# Side-chain swaps in a minibinder against RNA polymerase sigma-70

The target is RNA polymerase subunit sigma-70 from Sphingomonadaceae.

Target sequence: MADPHLANYTDEDFRDELLATLPHLRAFARGLCGRHDFADDLTQEAAIKAWTARERYQPGTNMRAWTFAILRNHYLSELRRSRRQTDLDEGVAERLLVMNADQEGPLHLSDMEDALQKLNPERREAVLLVGAGGFTYEEAAAIADCAVGTMKSRVARARTDLAKLLDSDPGEAASPKKKAKSGSRKTS

Starting minibinder: SRIEQYLKLAQAKLAELREMHKKAMERLAKAGGEEAEEIRREIGEITYSIVTTIFPINILEGLLA

Predicted starting complex, target first:
């Protein structure tokens, strides 16, 4: 039996809900990729994909969770494509990061964005979903297509990594010997 | 802590953005035509900035909890 509040759910109702979600999608994309241009492109494509798939959306459920999953899947697809094509562009991205990351002085909110970009991608995603997005671990795990225990572990590790990054002074000595996420290596 | 300092910075920025949003909404109420469309675009960007500021606040509060 249909829920009376969901009776006559129209394309206009979907559009209005999607439009209200767009700033959150854009913020999530910005946190994942760290660039305004790419975040806007991701958001636009996620919105198009959501609209195209709107008949699969169940009215009365969580539009943000549904659209975040669409954006996340598109982002991962773009990352896989970029990695196969990125050898030429990798140097440009590194140069841009260097120019802006070394600003000395008082604390800036861009330091938070920089710290997020230093996280392992799965940990960054996890803290953006749970810590920033307000999703439960169950919801975030569904969005990220992982077990709930995996999501809890990723969030805990992301918070530990971020606290360390944000409490370090600018110019902290690099510690390349620290392998924060390594599995054990069985040979020497 | 530096995390508390970042939180204070983000909270101060959010307060500034909410005031900008309020003022832009007041300006929109008095505007028409092309001016109103420009103000709507401005409000859209302020709204995005608000959300991108709320995200770090939520994360930072989680680090302190």
């Amino acid at each position: 039996m249909a829920d009376p509040h969901l009776a006559n759910y129209t394309d206009e109702d979907f559009r209005d809900e999607l439009l209200a979600t767009l700033p959150h999608l854009r913020a999530f994309a910005r946190g994942l990729c760290g660039r305004h241009d790419f975040a806007d492109d991701l958001t636009q494509e996620a919105a198009i994909k959501a609209w195209t798939a709107r008949e699969r959306y169940q009215p009365g459920t969580n539009m943000r969770a549904w659209t975040f999953a669409i954006l996340r899947n598109h982002y991962l697809s773009e990352l896989r494509r970029s990695r196969r094509q990125t050898d030429l562009d990798e140097g440009v991205a590194e140069r841009l990061l260097v120019m802006n990351a070394d600003q000395e002085g008082p604390l800036h909110l861009s330091d938070m964005e920089d710290a997020l970009q230093k996280l392992n991608p799965e940990r960054r995603e996890a803290v953006l979903l749970v810590g920033a997005g307000g999703f439960t671990y169950e919801e975030a795990a569904a969005i990220a297509d992982c077990a709930v225990g995996t999501m809890k572990s990723r969030v805990a590790r992301a918070r530990t990594d971020l606290a360390k990054l944000l409490d370090s002074d600018p110019g902290e000595a690099a510690s390349p010997k620290k392998k924060a996420k390594s599995g054990s290596r069985k040979t020497s | 802590s530096r995390i508390e300092q970042y939180l204070k910075l983000a909270q101060a920025k959010l307060a500034e953005l909410r005031e900008m949003h309020k003022k832009a909404m007041e300006r929109l109420a008095k505007a028409g035509g092309e001016e109103a469309e420009e103000i709507r675009r401005e409000i859209g960007e302020i709204t995005y900035s608000i959300v991108t500021t709320i995200f770090p606040i939520n994360i930072l509060e989680g680090l302190l909890a």

Every structure and outcome here comes from prediction, not from laboratory measurement.

## Ala10 to Tyr and Leu60 to Trp

This mutant is predicted to bind less tightly than the starting sequence, which remains the working design. Tyr10, on the binder's first helix, only grazes the target. On the second helix, Trp60 keeps leucine's contact with target Met112 and adds Leu162, Ala163 and Leu166. However, binder Ile3 leaves target Ala163 and binder Tyr48 loses its hydrogen bond to target Arg30, so the added bulk may disturb the fit.

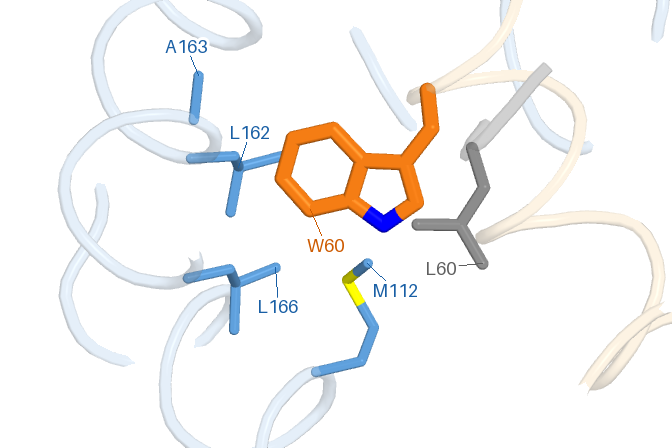
Leu60 to Trp near target Met112, Leu162, Ala163 and Leu166, with the old side chain gray, the new one orange and target residues blue. Only one of the repeated predictions is pictured each time, with dashes for its possible hydrogen bonds; the text follows the consensus of the predictions, so the two can differ.

## Tyr6 to Asn and Phe55 to Leu

These swaps are predicted to hurt binding. Binder Tyr6 rests against target His108, Asp111 and Leu166 and hydrogen-bonds to Asp111, whereas the shorter asparagine finds no lasting partner. The binder shifts, and position 55 trades target Ala27, Phe28 and Ala132 for Met112, Leu116, Val127 and Gly131. Losing either ring could be responsible.

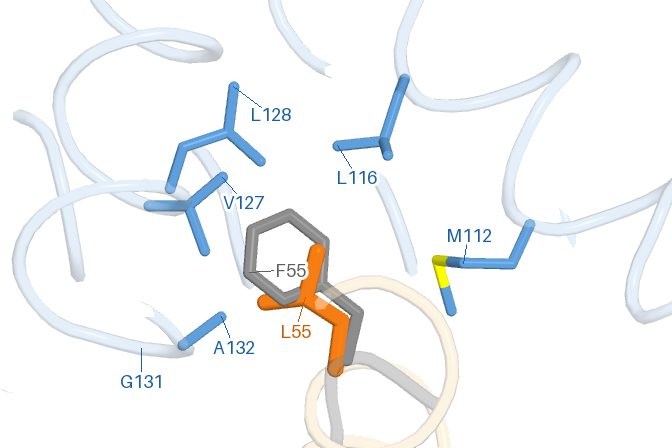
Phe55 to Leu near target Met112, Leu116, Val127 and Gly131, with the old binder laid onto the new pose.

## Tyr6 to Asp and Thr47 to Val

Against the working design, this mutant is predicted to be weaker. Binder Val47 meets target Pro23 just as threonine does. Asp6 gives up tyrosine's contacts and touches target Leu109 as the binder shifts. A negative charge plausibly makes a poor replacement for a hydrogen-bond donor beside the target's acidic Asp111.

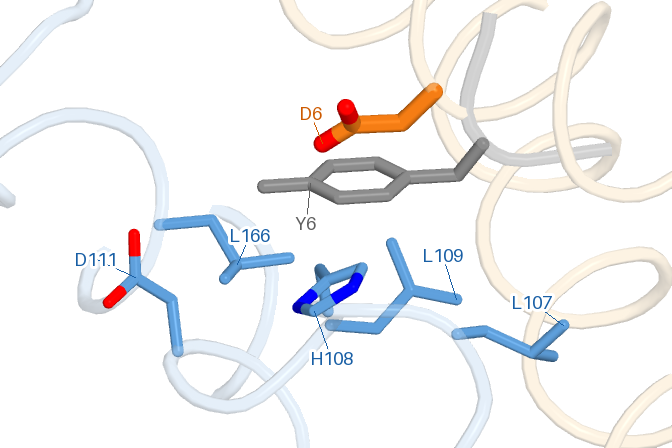
Tyr6 to Asp near target His108, Leu109, Asp111 and Leu166.

## Ala10 to Phe and Phe55 to Pro

The modelled complex is about as tight as the working design's, so neither swap is kept. Binder Phe10 lies against target Leu109 and Met112, where alanine only brushes Leu109. Pro55 retains target Ala132 but loses Ala27 and Phe28, and binder Glu45 loses its salt bridge to target Arg26. Gains on one helix may offset losses on the other.

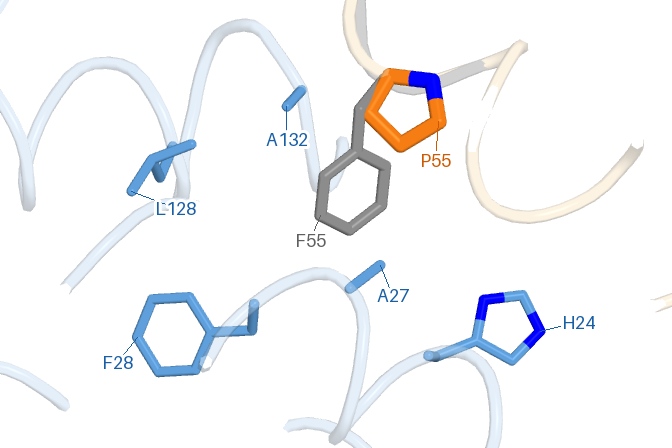
Phe55 to Pro near target Ala27, Phe28 and Ala132.

## Tyr6 to Phe and Thr52 to Trp

This pair is predicted to be roughly neutral and is set aside. Without a hydroxyl, binder Phe6 cannot hydrogen-bond to target Asp111 and touches only Leu107. Trp52 extends beyond threonine's partner, target Ala27, to Gly31, Leu109, Glu113 and Leu116. That broader contact may compensate, although the binder also moves.

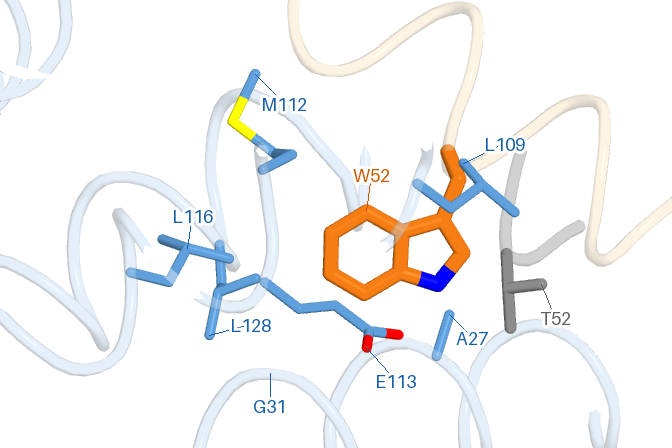
Thr52 to Trp near target Ala27, Gly31, Leu109, Glu113 and Leu116.

## Lys13 to Arg and Val51 to Gln

Compared with the working design, the prediction is weaker binding. Binder Arg13 keeps the positive charge but loses lysine's contact with target Leu109. Gln51 still meets target His24 and Ala27, though a polar amide may suit that spot less well than valine's compact hydrocarbon.

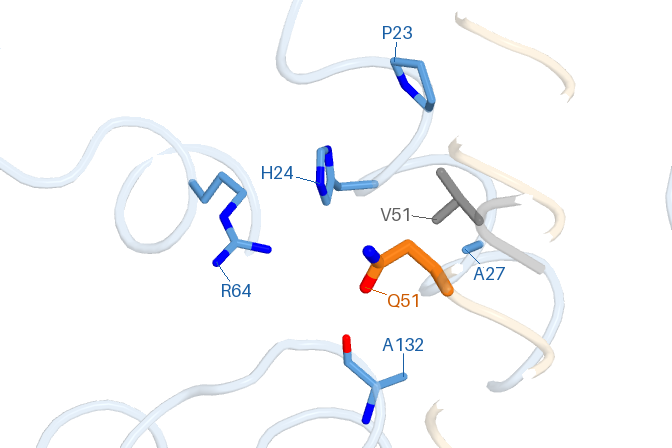
Val51 to Gln near target Pro23, His24 and Ala27.

## Arg2 to Gln and Leu60 to Pro

This mutant is predicted to bind far less tightly than the working design. Binder Arg2 normally touches target Asp167, and binder Leu60 touches target Met112, but the mutant has no reliable placement from which to read contacts. Proline lacks the backbone hydrogen a helix needs, so distortion of the second helix is one possible cause.

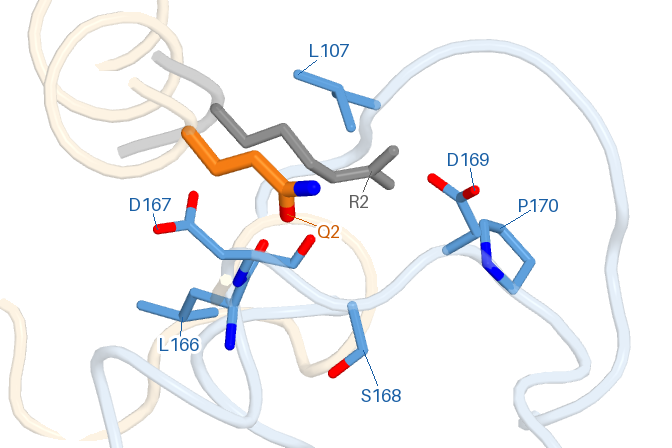
Arg2 to Gln near target Asp167 and Asp169, with the mutant laid onto the earlier design's pose.

## Tyr6 to Trp and Val51 to Ile

Enlarging these side chains is expected to hurt binding. Binder Trp6 touches only target Leu107, giving up tyrosine's packing and its hydrogen bond to Asp111. Ile51 adds target Ala132 to valine's contacts with His24 and Ala27. Even another polar aromatic apparently fails to reproduce tyrosine's fit.

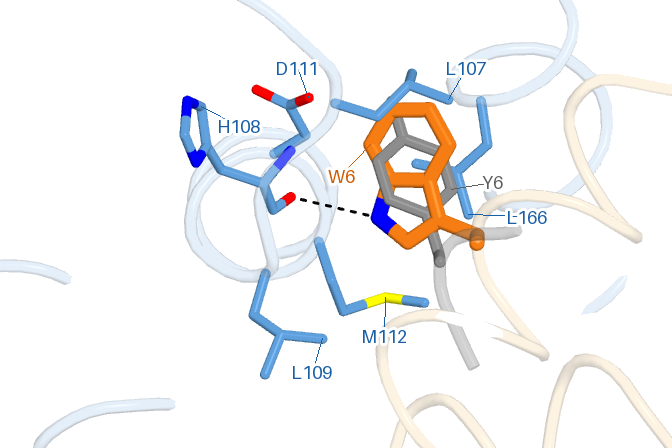
Tyr6 to Trp near target Leu107, His108, Asp111 and Leu166.

## Ser1 to Lys and Pro56 to Lys

Relative to the working design, predicted binding is far stronger, and both swaps carry forward. Binder Pro56 touches only target Met112, while Lys56 lies along Leu109, Met112 and Glu113 and forms a salt bridge with Glu113. Lysine's hydrocarbon stem and charged tip suit this mixed surface, and removing proline may also steady the helix.

At the binder's tip, Lys1 grazes target Asp167, where serine has no stable contact, and neighboring Arg2 gains a backbone hydrogen bond to Asp167. Position 56 looks the likelier contributor, but neither swap is tested alone.

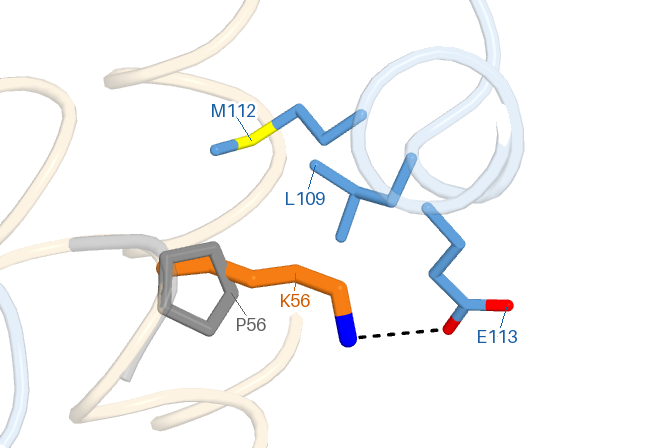
Pro56 to Lys near target Leu109, Met112 and Glu113.

## Tyr6 to Leu and Val51 to Ala

The computed complex is much less tight than that of the new working design. Binder Leu6 keeps target Leu107 and Leu166 and adds Leu109, but cannot hydrogen-bond to Asp111. Ala51 holds target Pro23 while losing His24 and Ala27. Weakening both helices' contacts at once may explain the large drop.

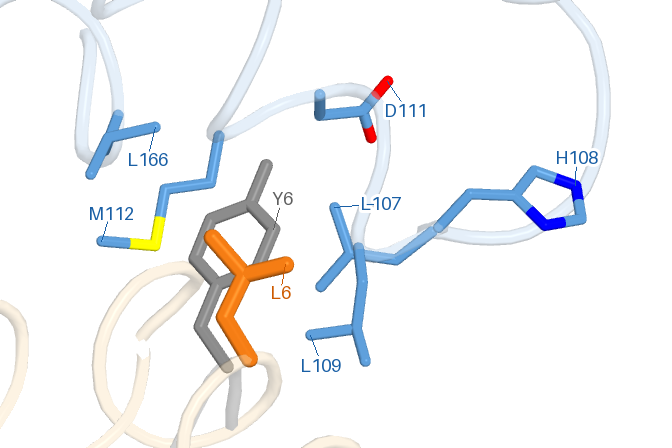
Tyr6 to Leu near target Leu107, Leu109, Asp111 and Leu166.

## Thr47 to Ile and Glu61 to Lys

These swaps are predicted to make little difference and are not kept. Binder position 47 touches target Pro23 with either side chain, and position 61 has no persistent target contact with either charge. Both positions seem tolerant.

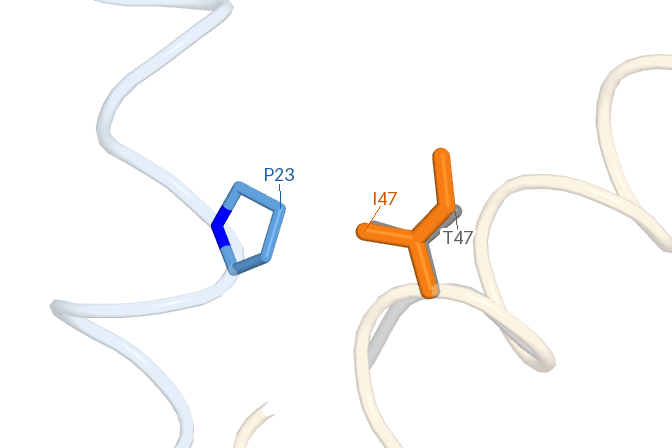
Thr47 to Ile beside target Pro23.

## Glu45 to Gln and Ile59 to Val

Beside the working design, this mutant is predicted to be far weaker. Binder Glu45 forms a salt bridge with target Arg26, which neutral glutamine merely skims. Val59, one carbon smaller than isoleucine, keeps target Met112 and Ala132 but falls short of Val127. The lost charge pair, the looser packing or both could account for the result.

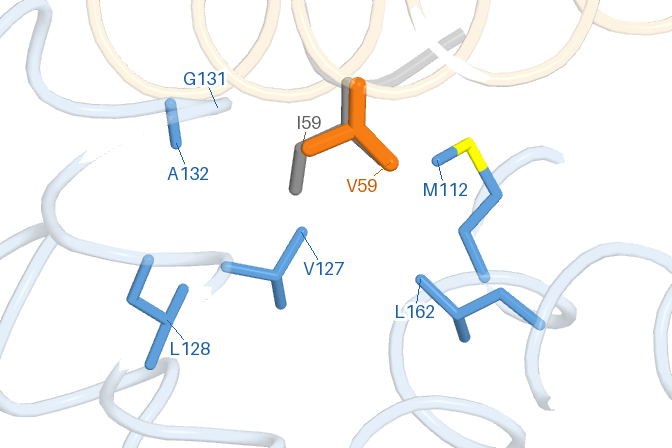
Ile59 to Val near target Met112, Val127 and Ala132.

## Thr52 to Ala and Phe55 to Tyr

This mutant is predicted to bind more tightly and becomes the working design. Binder Tyr55 preserves phenylalanine's contacts with target Ala27, Ala132 and Gly133, and adds hydrogen bonds to His24 and Arg64. A hydroxyl suits a ring that sits so close to polar partners. Ala52 eases away from target Ala27 and may give the ring room, though the swaps' effects cannot be separated.

Binder Arg2 also gains a salt bridge with target Asp169. Binder Ile59 loses target Val127, so that contact appears dispensable.

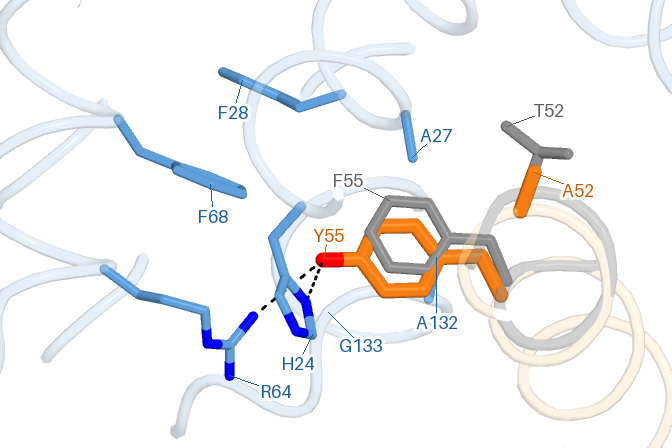
Phe55 to Tyr and Thr52 to Ala near target His24, Ala27, Arg64 and Ala132.

## Tyr48 to Glu and Ile59 to His

The pair is predicted to hurt binding severely. Binder Glu48 forms a salt bridge with target Arg26, but Glu45 loses its own, and tyrosine's packing against target Ala27 and Arg30 disappears. His59 reaches beyond target Met112 and Ala132 to Leu116, Val127, Leu128 and Leu162. Burying a polar ring among these hydrophobic residues probably costs more than the added contact returns.

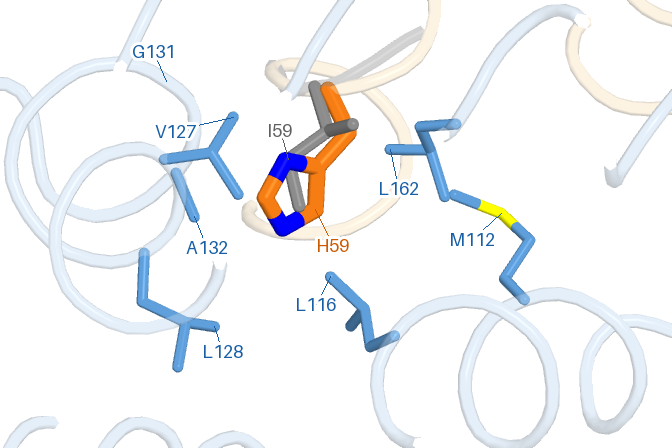
Ile59 to His among target Met112, Leu116, Val127, Leu128 and Leu162.

## Leu9 to Phe and Leu60 to Phe

Against the working design, predicted binding is about equivalent, so both leucines stay. Binder Phe9 retains target Leu109 but loses His108. Phe60 adds target Leu109 and Leu166 to leucine's contact with Met112. These hydrophobic surfaces seem to accept the rings without a net benefit.

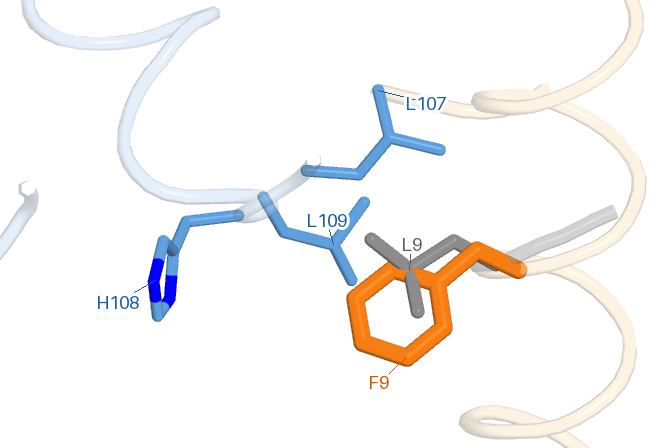
Leu9 to Phe near target Leu107, His108 and Leu109.

## Tyr48 to Phe and Val51 to Phe

The modelled complex is less tight than the working design's. Binder Phe48 still meets target Arg26, Ala27 and Arg30, and binder Phe51 still meets target Pro23 and His24. With the partners unchanged, the contacts do not explain the decline.

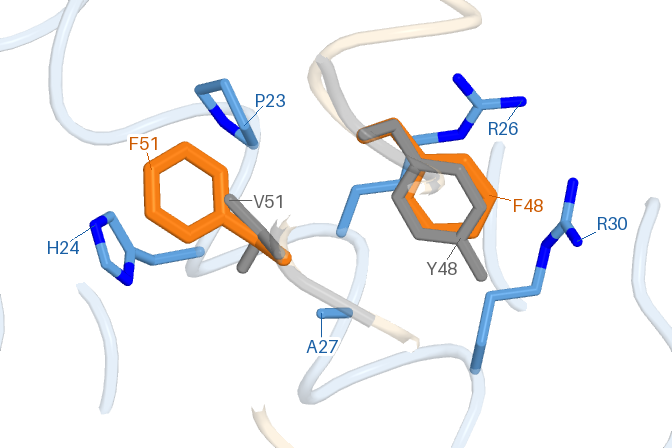
Tyr48 to Phe and Val51 to Phe near target Pro23, His24, Arg26, Ala27 and Arg30.

## The resulting design

The best design carries Ser1 to Lys, Thr52 to Ala, Phe55 to Tyr and Pro56 to Lys. It is predicted to bind far more tightly than the start, with a confidently modelled interface.

Final sequence: KRIEQYLKLAQAKLAELREMHKKAMERLAKAGGEEAEEIRREIGEITYSIVATIYKINILEGLLA

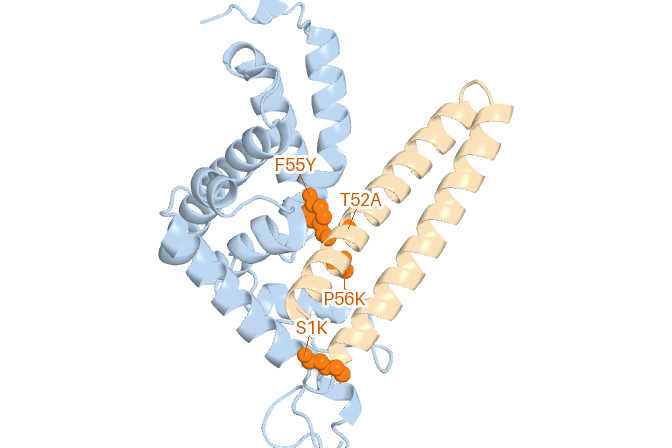
The whole final complex, with the target pale blue, the binder pale orange and side chains that differ from the start as orange spheres.

## What this target wants from a binder

Because the swaps come in pairs, preferences at single positions are inferences. On the binder's first helix, the predictions favor Tyr6, which combines packing with a hydrogen bond to target Asp111, and a positively charged tip, with Arg2 beside target Asp167 and Asp169.

On the second helix, they favor an acid at 45 for target Arg26, tyrosine at 48 against Arg26 and Arg30, and compact valine at 51. Binder position 55 suits a tyrosine that reaches target His24 and Arg64, here accompanied by Ala52, and 56 suits a lysine that spans target Met112 and Glu113. Hydrophobic side chains belong around target Met112: isoleucine at binder position 59, and leucine or phenylalanine at 60. Binder positions 47 and 61 appear flexible.

The predictions argue against replacing binder Tyr6 or Val51, shrinking Ile59 or making it polar, and putting proline or tryptophan at 60. Reaching more target residues is not enough, and the favored designs pair hydrophobic packing with well-placed hydrogen bonds and opposite charges.